Researcher: The target is an HTH luxR-type domain-containing protein from Nitrospira sp.: MGSRITGRERVFRLGPQPTLTLRERLILDGLWSGKSTNQIAEQLGLSLNSIKAVRHRLLRKYQASNAAQLVRAALAHGDLTVV

The starting antibody Fv, numbered sequentially along each chain, is: VH: QVQLQQSAAELARPGASVKMSCKASGYTLTGLLIHWVKQRPGQGLEWIGYILFSSGLTEYNQNFKDKTTLTADKSSSTAYMQLNSLTSEDSAVYYCARENLRDEQAYWGQGTLVTVSA VL: DIVLTQSPASLAVSLGQRATISCRASESVTLDGRTDLNWFQQTPGQPPKLLIYGGSNLASGVPARFSGSGSGTDFSLNIHPMEEDDTAMYFCQQTYSSRPTFGGGTKLEIK

Structure prediction before any mutation:
Amino acid sequence: MGSRITGRERVFRLGPQPTLTLRERLILDGLWSGKSTNQIAEQLGLSLNSIKAVRHRLLRKYQASNAAQLVRAALAHGDLTVV
Amino acid sequence: QVQLQQSAAELARPGASVKMSCKASGYTLTGLLIHWVKQRPGQGLEWIGYILFSSGLTEYNQNFKDKTTLTADKSSSTAYMQLNSLTSEDSAVYYCARENLRDEQAYWGQGTLVTVSA
Amino acid sequence: DIVLTQSPASLAVSLGQRATISCRASESVTLDGRTDLNWFQQTPGQPPKLLIYGGSNLASGVPARFSGSGSGTDFSLNIHPMEEDDTAMYFCQQTYSSRPTFGGGTKLEIK
């Protein structure tokens, strides 16, 4: 890249697009829509421990360390949409 | 006892629409998700899509997105599938299958036969 | 979508012998020791019946002569000993994706 840099740049590396299980898909959608962990658990009929375990797997699959990185990666892949 | 009872066979003409039902009984609706599957005579199984009863959330196989509409009525514990613009390629048995996200057991309805003829 | 390829398409097995049906996935359906690959039996005019879930776990009420094995992309359903009631179509299914897919099926008959 031969262009000049006029300010600070942040470089984000997007990993490969993951394949999501149904539980992972549904929990990711719940998180994106602003539902609390309790609300997701009630809606899906899952325990809080199950939600936490799936969140951990989602973080791993998107190569994310926290929820903000998870959402950014999912949006970049088109796995979430802004309406 | 969990049961999925599907509506009766449909005989339809090309270009028409049919709407079939899948009534869930013996289970709470919390975490209840209904898949729909197509099977043409002598052929394999094709996944159409699912609907989650609690929210009405759906996901469709792209091949069926313009062909089908999935809905659910919580008050009657019934999921519905509408097939539009029928052709002979839509002649098949259509199954509903329950997935309960807690226990992952598969349970299938008896199927609804759709026959499309001129 | 994850493509499941079953082989053979048709199989005839003598009563009492072993039947083996294979299913290959286009990408792994195993993560962290969890396998999302199921086997179904279907007799004519009936809905599919679950035989094996999670690659190798026997579904409730299924006889022990059915067994499943494999991980990752390569899976097998074994029936031993073969009995008359086992004449049916057999399908593998993956649920690793939120968009499940099925194998093309294997017709199993008594030789």
């Amino acid at each position: 890249m031969g262009s000049r840099i006029t300010g600070r740049e942040r470089v984000f590396r997007l990993g490969p697009q993951p394949t999501l299980t149904l539980r992972e898909r549904l929990i990711l959608d719940g998180l994106w829509s602003g539902k609390s962990t309790n609300q997701i658990a009630e809606q899906l009929g899952l325990s809080l421990n199950s939600i936490k375990a799936v969140r951990h797997r989602l973080l791993r699959k998107y190569q994310a360390s926290n929820a903000a990185q998870l959402v950014r990666a999912a949006l970049a892949h088109g796995d979430l949409t802004v309406v | 006892q969990v049961q999925l009872q599907q509506s009766a066979a449909e005989l339809a003409r090309p270009g028409a629409s049919v709407k079939m039902s899948c009534k869930a009984s013996g289970y709470t609706l919390t975490g209840l998700l209904i898949h729909w599957v197509k099977q043409r005579p002598g052929q394999g199984l094709e996944w159409i899509g699912y609907i989650l009863f609690s929210s009405g959330l759906t996901e469709y196989n792209q091949n069926f997105k313009d062909k089908t509409t999935l809905t659910a009525d919580k008050s009657s514990s019934t999921a519905y599938m509408q097939l539009n613009s029928l052709t002979s390629e839509d002649s098949a048995v259509y199954y509903c299958a329950r997935e309960n996200l807690r226990d992952e057991q598969a349970y299938w309805g008896q199927g609804t036969l759709v026959t499309v003829s001129a | 979508d994850i493509v499941l390829t079953q082989s053979p398409a048709s199989l005839a097995v003598s009563l009492g012998q072993r039947a083996t049906i294979s299913c290959r996935a286009s990408e792994s359906v195993t993560l962290d020791g969890r396998t999302d690959l199921n086997w179904f039996q279907q007799t004519p005019g009936q809905p599919p019946k679950l035989l094996i879930y999670g690659g190798s776990n026997l579904a409730s009420g299924v006889p022990a002569r059915f067994s499943g094995s494999g991980s990752g992309t390569d899976f097998s359903l074994n029936i031993h000993p073969m009995e008359e009631d086992d004449t049916a179509m057999y399908f593998c299914q993956q649920t690793y994706s939120s968009r499940p897919t099925f194998g093309g099926g294997t017709k199993l008959e008594i030789k």

All structures and effects on binding here are a model's predictions, not measurements.

What does light-chain L31Q/S98N do to affinity?

Modeller: Nothing meaningful, as predicted, so the parent sequence stays. Gln31 adds hydrogen bonds to target Glu24 and Lys61, while light-chain Tyr96 loses its backbone bond to target Thr21. Asn98 keeps serine's backbone bond to target Leu20 and its packing on Leu22 and Arg25.

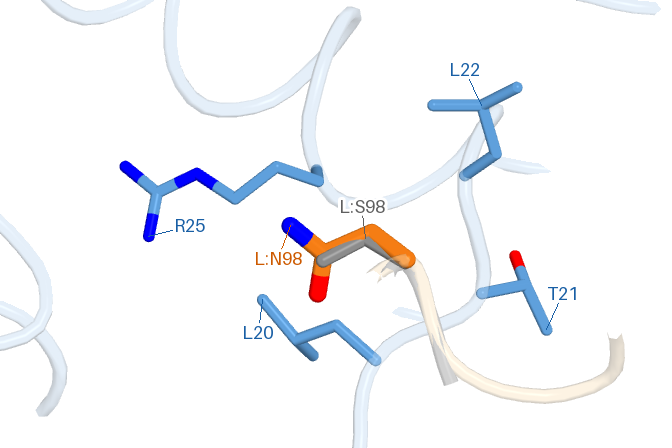
Light-chain S98N beside target Leu20, Thr21, Leu22 and Arg25, with the old side chain gray, the new orange and target residues blue. The close-ups each come from a single predicted structure, whose polar contacts are dashed; the discussion ignores those that don't recur across predictions.

Researcher: True or false: light-chain S97F/S98V would favor binding.

Modeller: False; it is predicted to disfavor binding, and is dropped. Phe97 rests on target Thr19, which serine only grazed, but light-chain Tyr96 gives up that contact. Val98 loses target Leu22, perhaps because a branched side chain fits awkwardly where the backbones meet.

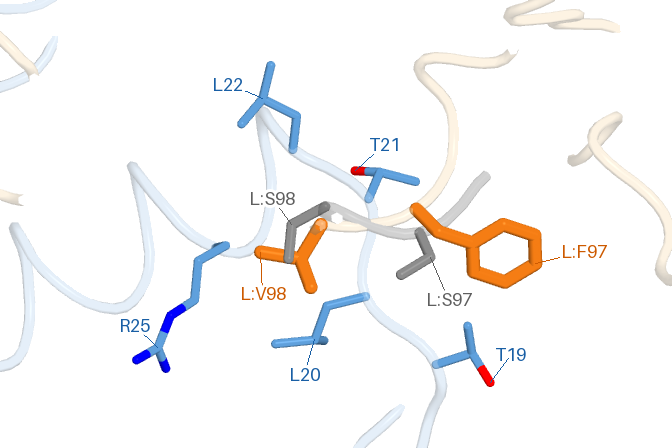
Light-chain S97F/S98V with target Thr19, Leu20, Leu22 and Arg25.

Researcher: How would heavy-chain L33V with light-chain Y96L change the interaction?

Modeller: The model suggests it wouldn't, so neither is kept. The smaller Val33 still offers a hydrophobic surface to target Leu22. Leu96 loses tyrosine's packing on target Thr19 and backbone bond to Thr21, so those contacts look dispensable.

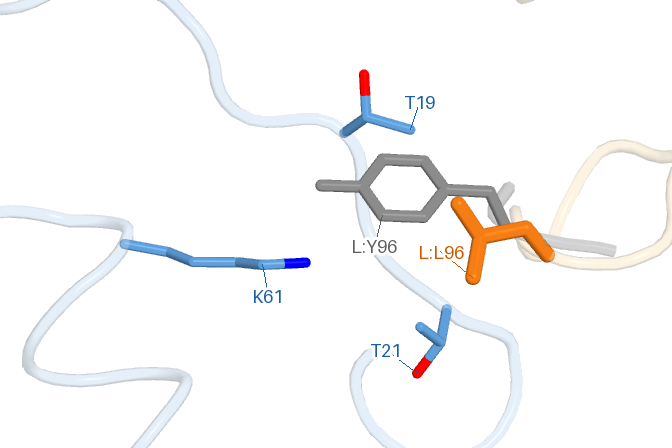
Light-chain Y96L with target Thr19, Thr21 and Lys61.

Researcher: Would you expect heavy-chain L33P with light-chain R34W to loosen the hold?

Modeller: Yes, the predicted hold loosens, and the mutant is discarded. Trp34 removes a positive charge near target Arg23 and Arg57 but makes little contact itself. Pro33 meets target Leu26 instead of Leu22, the binder shifts, and heavy-chain Leu101 also leaves Leu22. That disruption may outweigh any relief from repulsion.

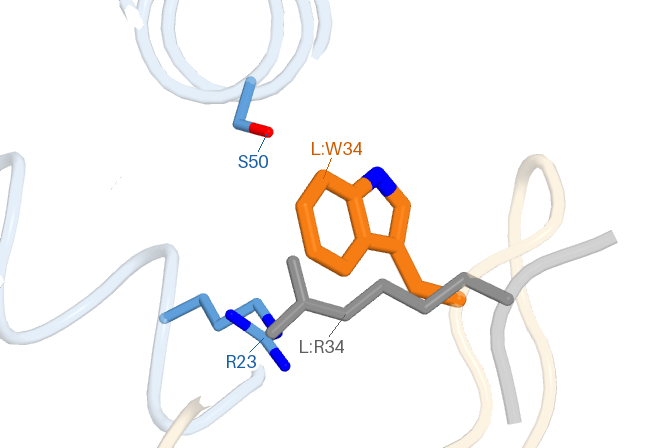
Light-chain R34W near target Arg23 and Ser50, with the old binder overlaid on the new pose.

Researcher: Is binding enhanced by heavy-chain G31Q/E104L with light-chain Y96R/S97D?

Modeller: No, predicted binding is essentially unaltered, and the parent sequence stands. Gln31 lies against target Gln43, which glycine only brushed, but heavy-chain Ser54 loses its hydrogen bond there. Arg96 loses tyrosine's contacts, Asp97 remains peripheral, and position 104 stays off the target.

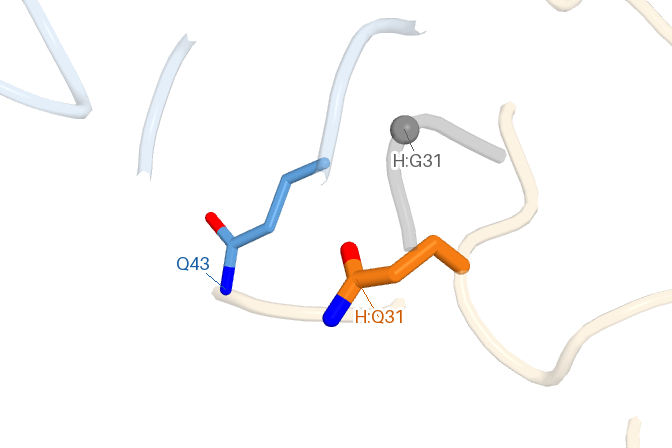
Heavy-chain G31Q at target Gln43, with the old binder overlaid on the new pose.

Researcher: What does heavy-chain E59Y with light-chain D36E do to affinity?

Modeller: It raises predicted affinity, and this mutant becomes the parent sequence. Glu59 hardly reached target Arg25, whereas Tyr59 lies against it; aromatic rings pair well with arginine's flat, charged end. Heavy-chain Leu33 also gains target Leu26. Glu36 makes no lasting contact, so tyrosine is the likelier contributor, though it isn't tested alone.

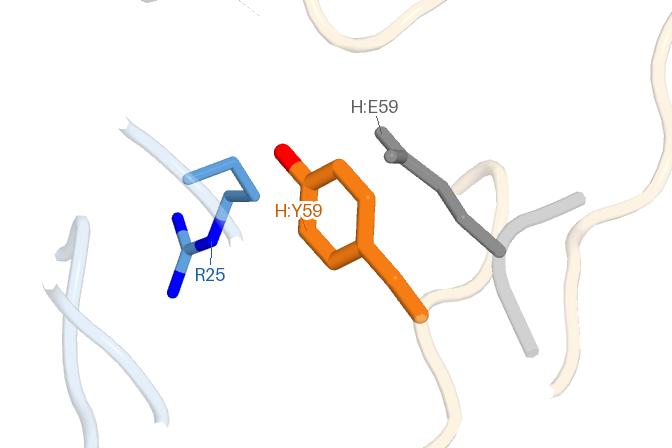
Heavy-chain E59Y with target Arg25.

Researcher: True or false: heavy-chain T30R/Y59H would favor binding over that new parent.

Modeller: False; modelled binding weakens, so both are dropped. Arg30 forms a salt bridge and hydrogen bond with target Glu42, which threonine only skimmed. His59 still meets target Arg25. The contacts don't explain the decline, though the smaller ring may be a poorer partner for arginine.

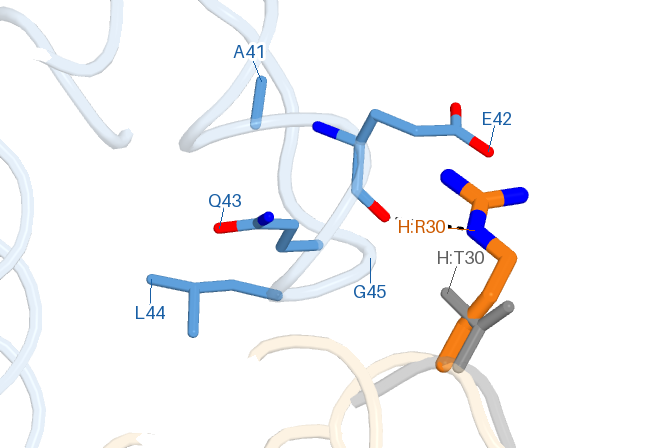
Heavy-chain T30R with target Glu42, Gln43, Leu44 and Gly45.

Researcher: How would light-chain L31V/S98T change the interaction?

Modeller: It is predicted to weaken it, and the parent sequence stays. Val31 gains packing on target Arg57, and Thr98 adds hydrogen bonds to the backbone of target Leu20 and Thr21. Those gains don't account for the result, but threonine branches close to the backbone, as valine does, and may fit poorly at 98.

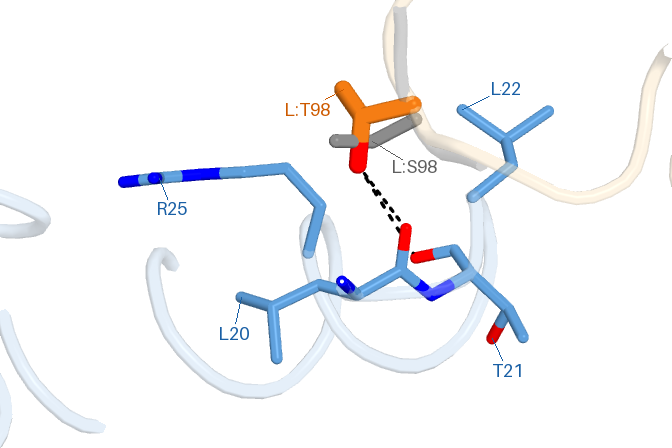
Light-chain S98T with target Leu20, Thr21, Leu22 and Arg25.

Researcher: Would you expect heavy-chain T30H/L33M/L101N to loosen the hold?

Modeller: Yes, the predicted hold is far looser, and the mutant is rejected. Leu101 nestled among target Leu22, Leu26, Leu44 and Leu46; polar Asn101 loses all that, plus a backbone-mediated bond to Arg23. Met33 abandons target Leu22 and Leu26, heavy-chain Tyr59 leaves target Arg25, and His30 remains marginal. Uncovering the leucine patch is the likely cost.

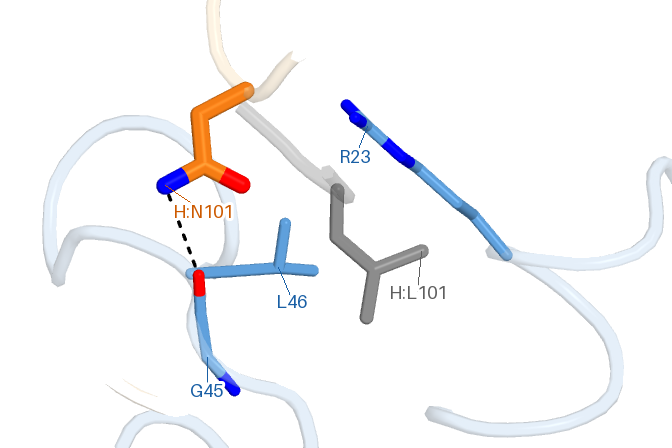
Heavy-chain L101N near target Arg23, Gly45 and Leu46, with the old binder overlaid on the new pose.

Researcher: Is binding enhanced by heavy-chain E99H with light-chain Y96L/S98A?

Modeller: Yes, predicted binding is enhanced, and all three carry forward. Leu96 trades contact with target Thr19 for a backbone bond to Leu22, staying against Thr21. Ala98 keeps serine's contacts with target Leu20 and Arg25, so the hydroxyl seems unnecessary. His99 only grazes target Leu22, as glutamate did, but removing a charge beside that hydrophobic residue may help. The credit can't be divided.

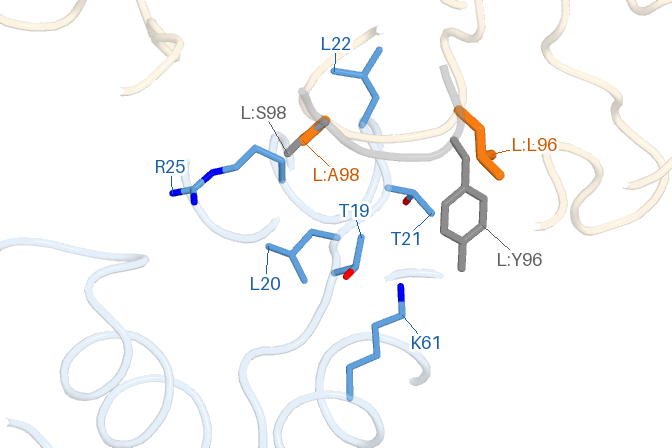
Light-chain Y96L/S98A with target Thr19, Leu20, Thr21, Leu22 and Arg25.

Researcher: What does heavy-chain Y50L with light-chain E27P/L96M do to affinity?

Modeller: It lowers computed affinity, so none is kept. Tyr50 spanned target Leu22 and Leu26, while Leu50 reaches only Leu22, suggesting that the broad ring matters. Met96 bonds to the backbone of target Thr21 instead of Leu22, and Pro27 loses a faint contact with Thr19.

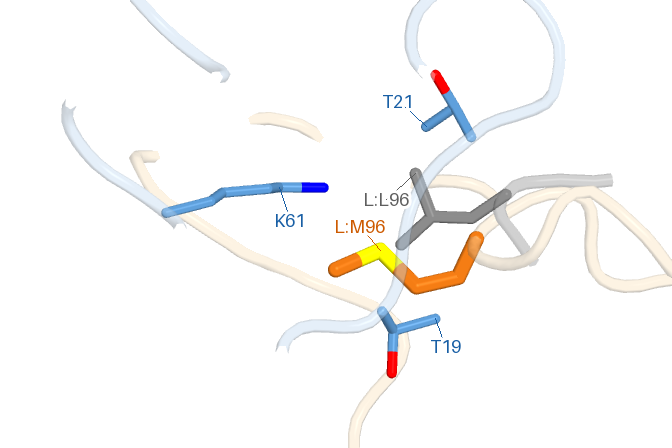
Light-chain L96M near target Thr19, Thr21 and Lys61, with the old binder overlaid on the new pose.

Researcher: True or false: heavy-chain S54L with light-chain S97G would favor binding.

Modeller: True, by prediction, and this becomes the parent sequence. Leu54 gives up serine's hydrogen bond to target Gln43 but still packs there, plausibly covering more of its side chain. Gly97 stays peripheral, though its flexibility may help the neighboring backbone bonds. Light-chain Arg34 also settles against target Arg23.

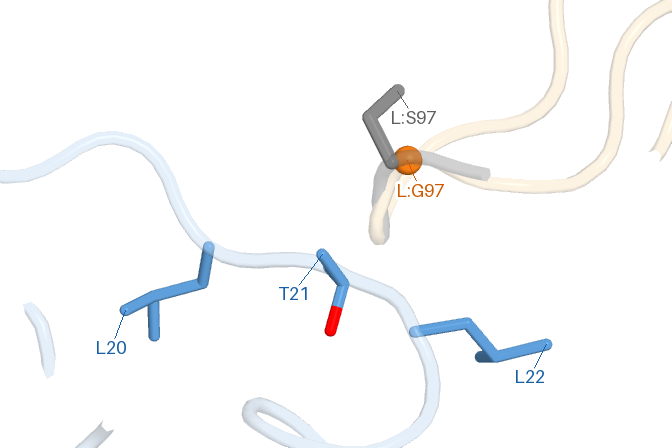
Light-chain S97G with target Leu20, Thr21 and Leu22.

Researcher: How would heavy-chain L32V/F53M/R102K/A106I change the interaction?

Modeller: It is expected to strengthen it, and all four are adopted. The contacts don't show why. Positions 32, 53 and 106 have no lasting target contact before or after, and Lys102 loses arginine's hydrogen bond and packing at target Gly45. Light-chain Leu31 gains target Arg57, so the effect may be indirect.

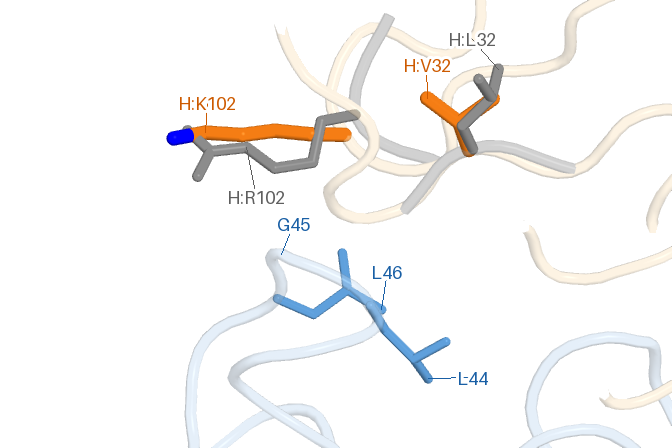
Heavy-chain L32V/R102K with target Leu44, Gly45 and Leu46.

Researcher: Would you expect heavy-chain L101I with light-chain A98K to loosen the hold?

Modeller: Yes, it loosens in the model, and both are dropped. Ile101 still covers target Leu26 and Leu44 but loses the backbone-mediated bond to Arg23. Lys98 forms a salt bridge with target Asp79, leaving Leu20 and Arg25, and light-chain Leu96 loses its bond to target Leu22. One charge pair apparently can't replace those anchors.

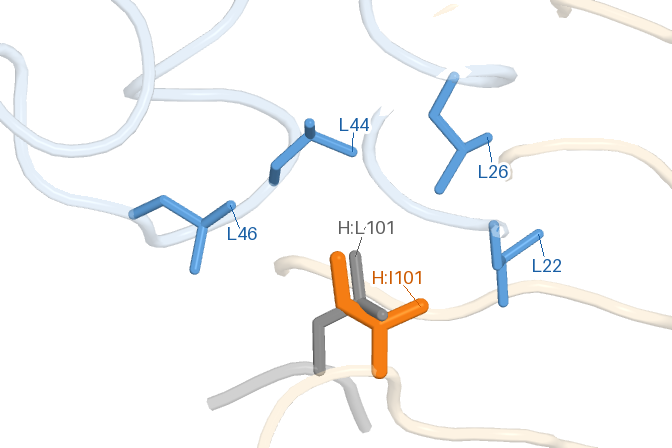
Heavy-chain L101I with target Leu22, Leu26, Leu44 and Leu46.

Researcher: Is binding enhanced by heavy-chain G31A/S55N/K102V with light-chain A98L?

Modeller: No, predicted binding is greatly diminished, and the parent sequence stands. Ala31 touches target Leu44 but loses glycine's backbone bond to Gln43. Asn55 drifts clear, Val102 gains target Gly45, and Leu98 keeps its backbone bond to target Leu20 without alanine's packing there. Heavy-chain Leu52 and Tyr59 leave target Leu44 and Arg25 respectively, so added bulk may unseat the binder.

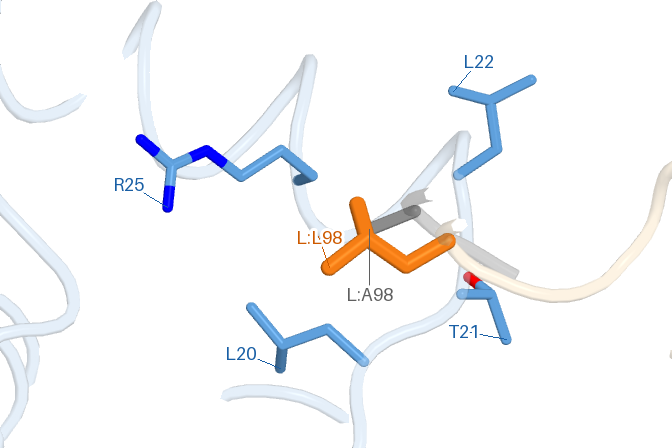
Light-chain A98L with target Leu20, Thr21, Leu22 and Arg25.

Researcher: What does heavy-chain S55R with light-chain L96V do to affinity?

Modeller: It lowers predicted affinity, so neither carries forward. Reaching further than serine, Arg55 hydrogen-bonds to target Ser33 and Gln43, but brings its positive charge beside target Lys35. Val96 keeps the backbone bond to target Leu22 and loses packing on Thr21. Either the repulsion or the shorter side chain could be responsible.

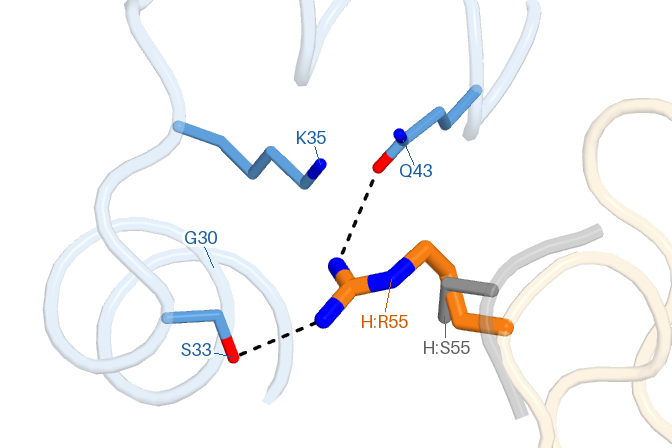
Heavy-chain S55R with target Gly30, Ser33, Lys35 and Gln43.

Researcher: True or false: heavy-chain G31S/Y50Q/L57K with light-chain A98V would favor binding.

Modeller: False; predicted binding is far weaker, and the mutant is discarded. Polar Gln50 scarcely meets target Leu22 and Leu26, and Lys57 loses leucine's packing on target Asp29 without forming a salt bridge. Ser31 bonds to target Glu42 instead of Gln43, and Val98 loses the backbone bond to target Leu20. Heavy-chain Leu33 and Tyr59 also leave target Leu22 and Arg25 respectively, so the damage looks widespread.

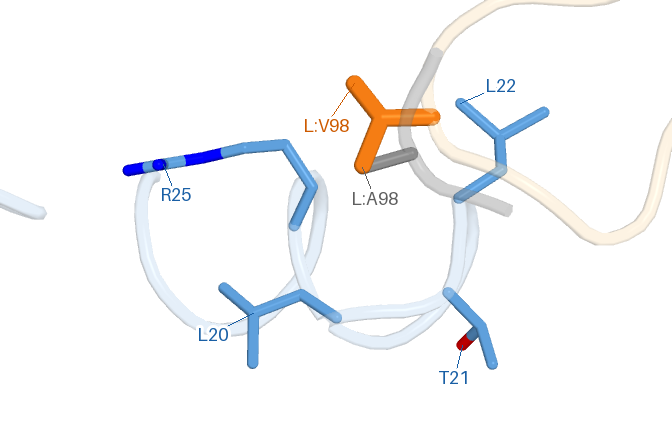
Light-chain A98V with target Leu20, Thr21, Leu22 and Arg25.

Researcher: How would heavy-chain S55A with light-chain L96K change the interaction?

Modeller: The prediction is little change, so the parent sequence stays. Ala55 brushes target Gln43 as serine did, although heavy-chain Leu54 loses its packing there. Lys96 preserves leucine's contacts with target Thr21 and Leu22, presumably using its hydrocarbon stem and backbone.

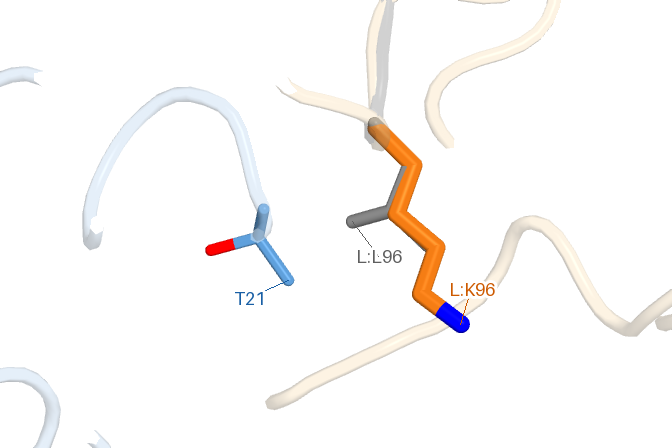
Light-chain L96K with target Thr21.

Researcher: Which design is best overall?

Modeller: The one with heavy-chain L32V/F53M/S54L/E59Y/E99H/R102K/A106I and light-chain D36E/Y96L/S97G/S98A. It has a confidently modelled interface and is predicted to bind far better than the start: VH: QVQLQQSAAELARPGASVKMSCKASGYTLTGVLIHWVKQRPGQGLEWIGYILMLSGLTYYNQNFKDKTTLTADKSSSTAYMQLNSLTSEDSAVYYCARHNLKDEQIYWGQGTLVTVSA VL: DIVLTQSPASLAVSLGQRATISCRASESVTLDGRTELNWFQQTPGQPPKLLIYGGSNLASGVPARFSGSGSGTDFSLNIHPMEEDDTAMYFCQQTLGARPTFGGGTKLEIK

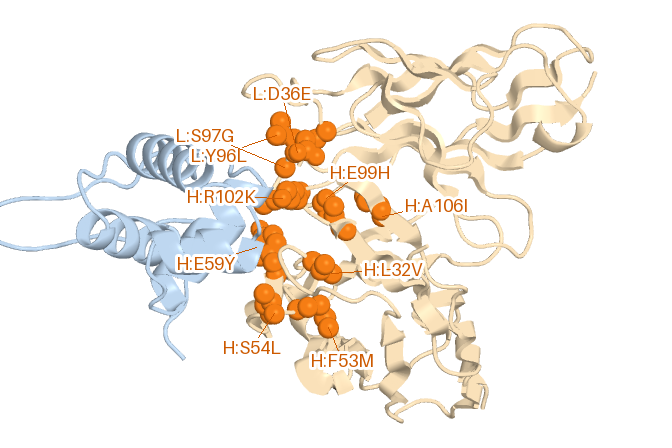
The final complex, with the target pale blue, the binder pale orange and side chains that differ from the start as orange spheres.

Researcher: What does this target want from a binder?

Modeller: The predictions favor hydrophobic cover for target Leu22, Leu26 and Leu44, supplied by heavy-chain Leu33, Tyr50, Leu52 and Leu101. Around that patch, they favor heavy-chain Tyr59 on target Arg25, Leu57 on Asp29, and Leu54 and Gly31 at Gln43. Every steep predicted decline includes losing the Tyr59 contact with Arg25.

Light-chain 96 and 98 bond to the target's backbone at Leu22 and Leu20. Position 96 accepts leucine or lysine, while 98 seems best kept small, as alanine, beside Gly97. Light-chain Leu31 and Asp32 meet target Arg57 through packing and a salt bridge.

Since substitutions always come in groups, individual preferences are inferences. The predictions argue against polar replacements at heavy-chain 50 and 101, branched or long side chains at light-chain 98, and positive charge near target Lys35. They give little reason to trade central packing or backbone bonds for peripheral salt bridges.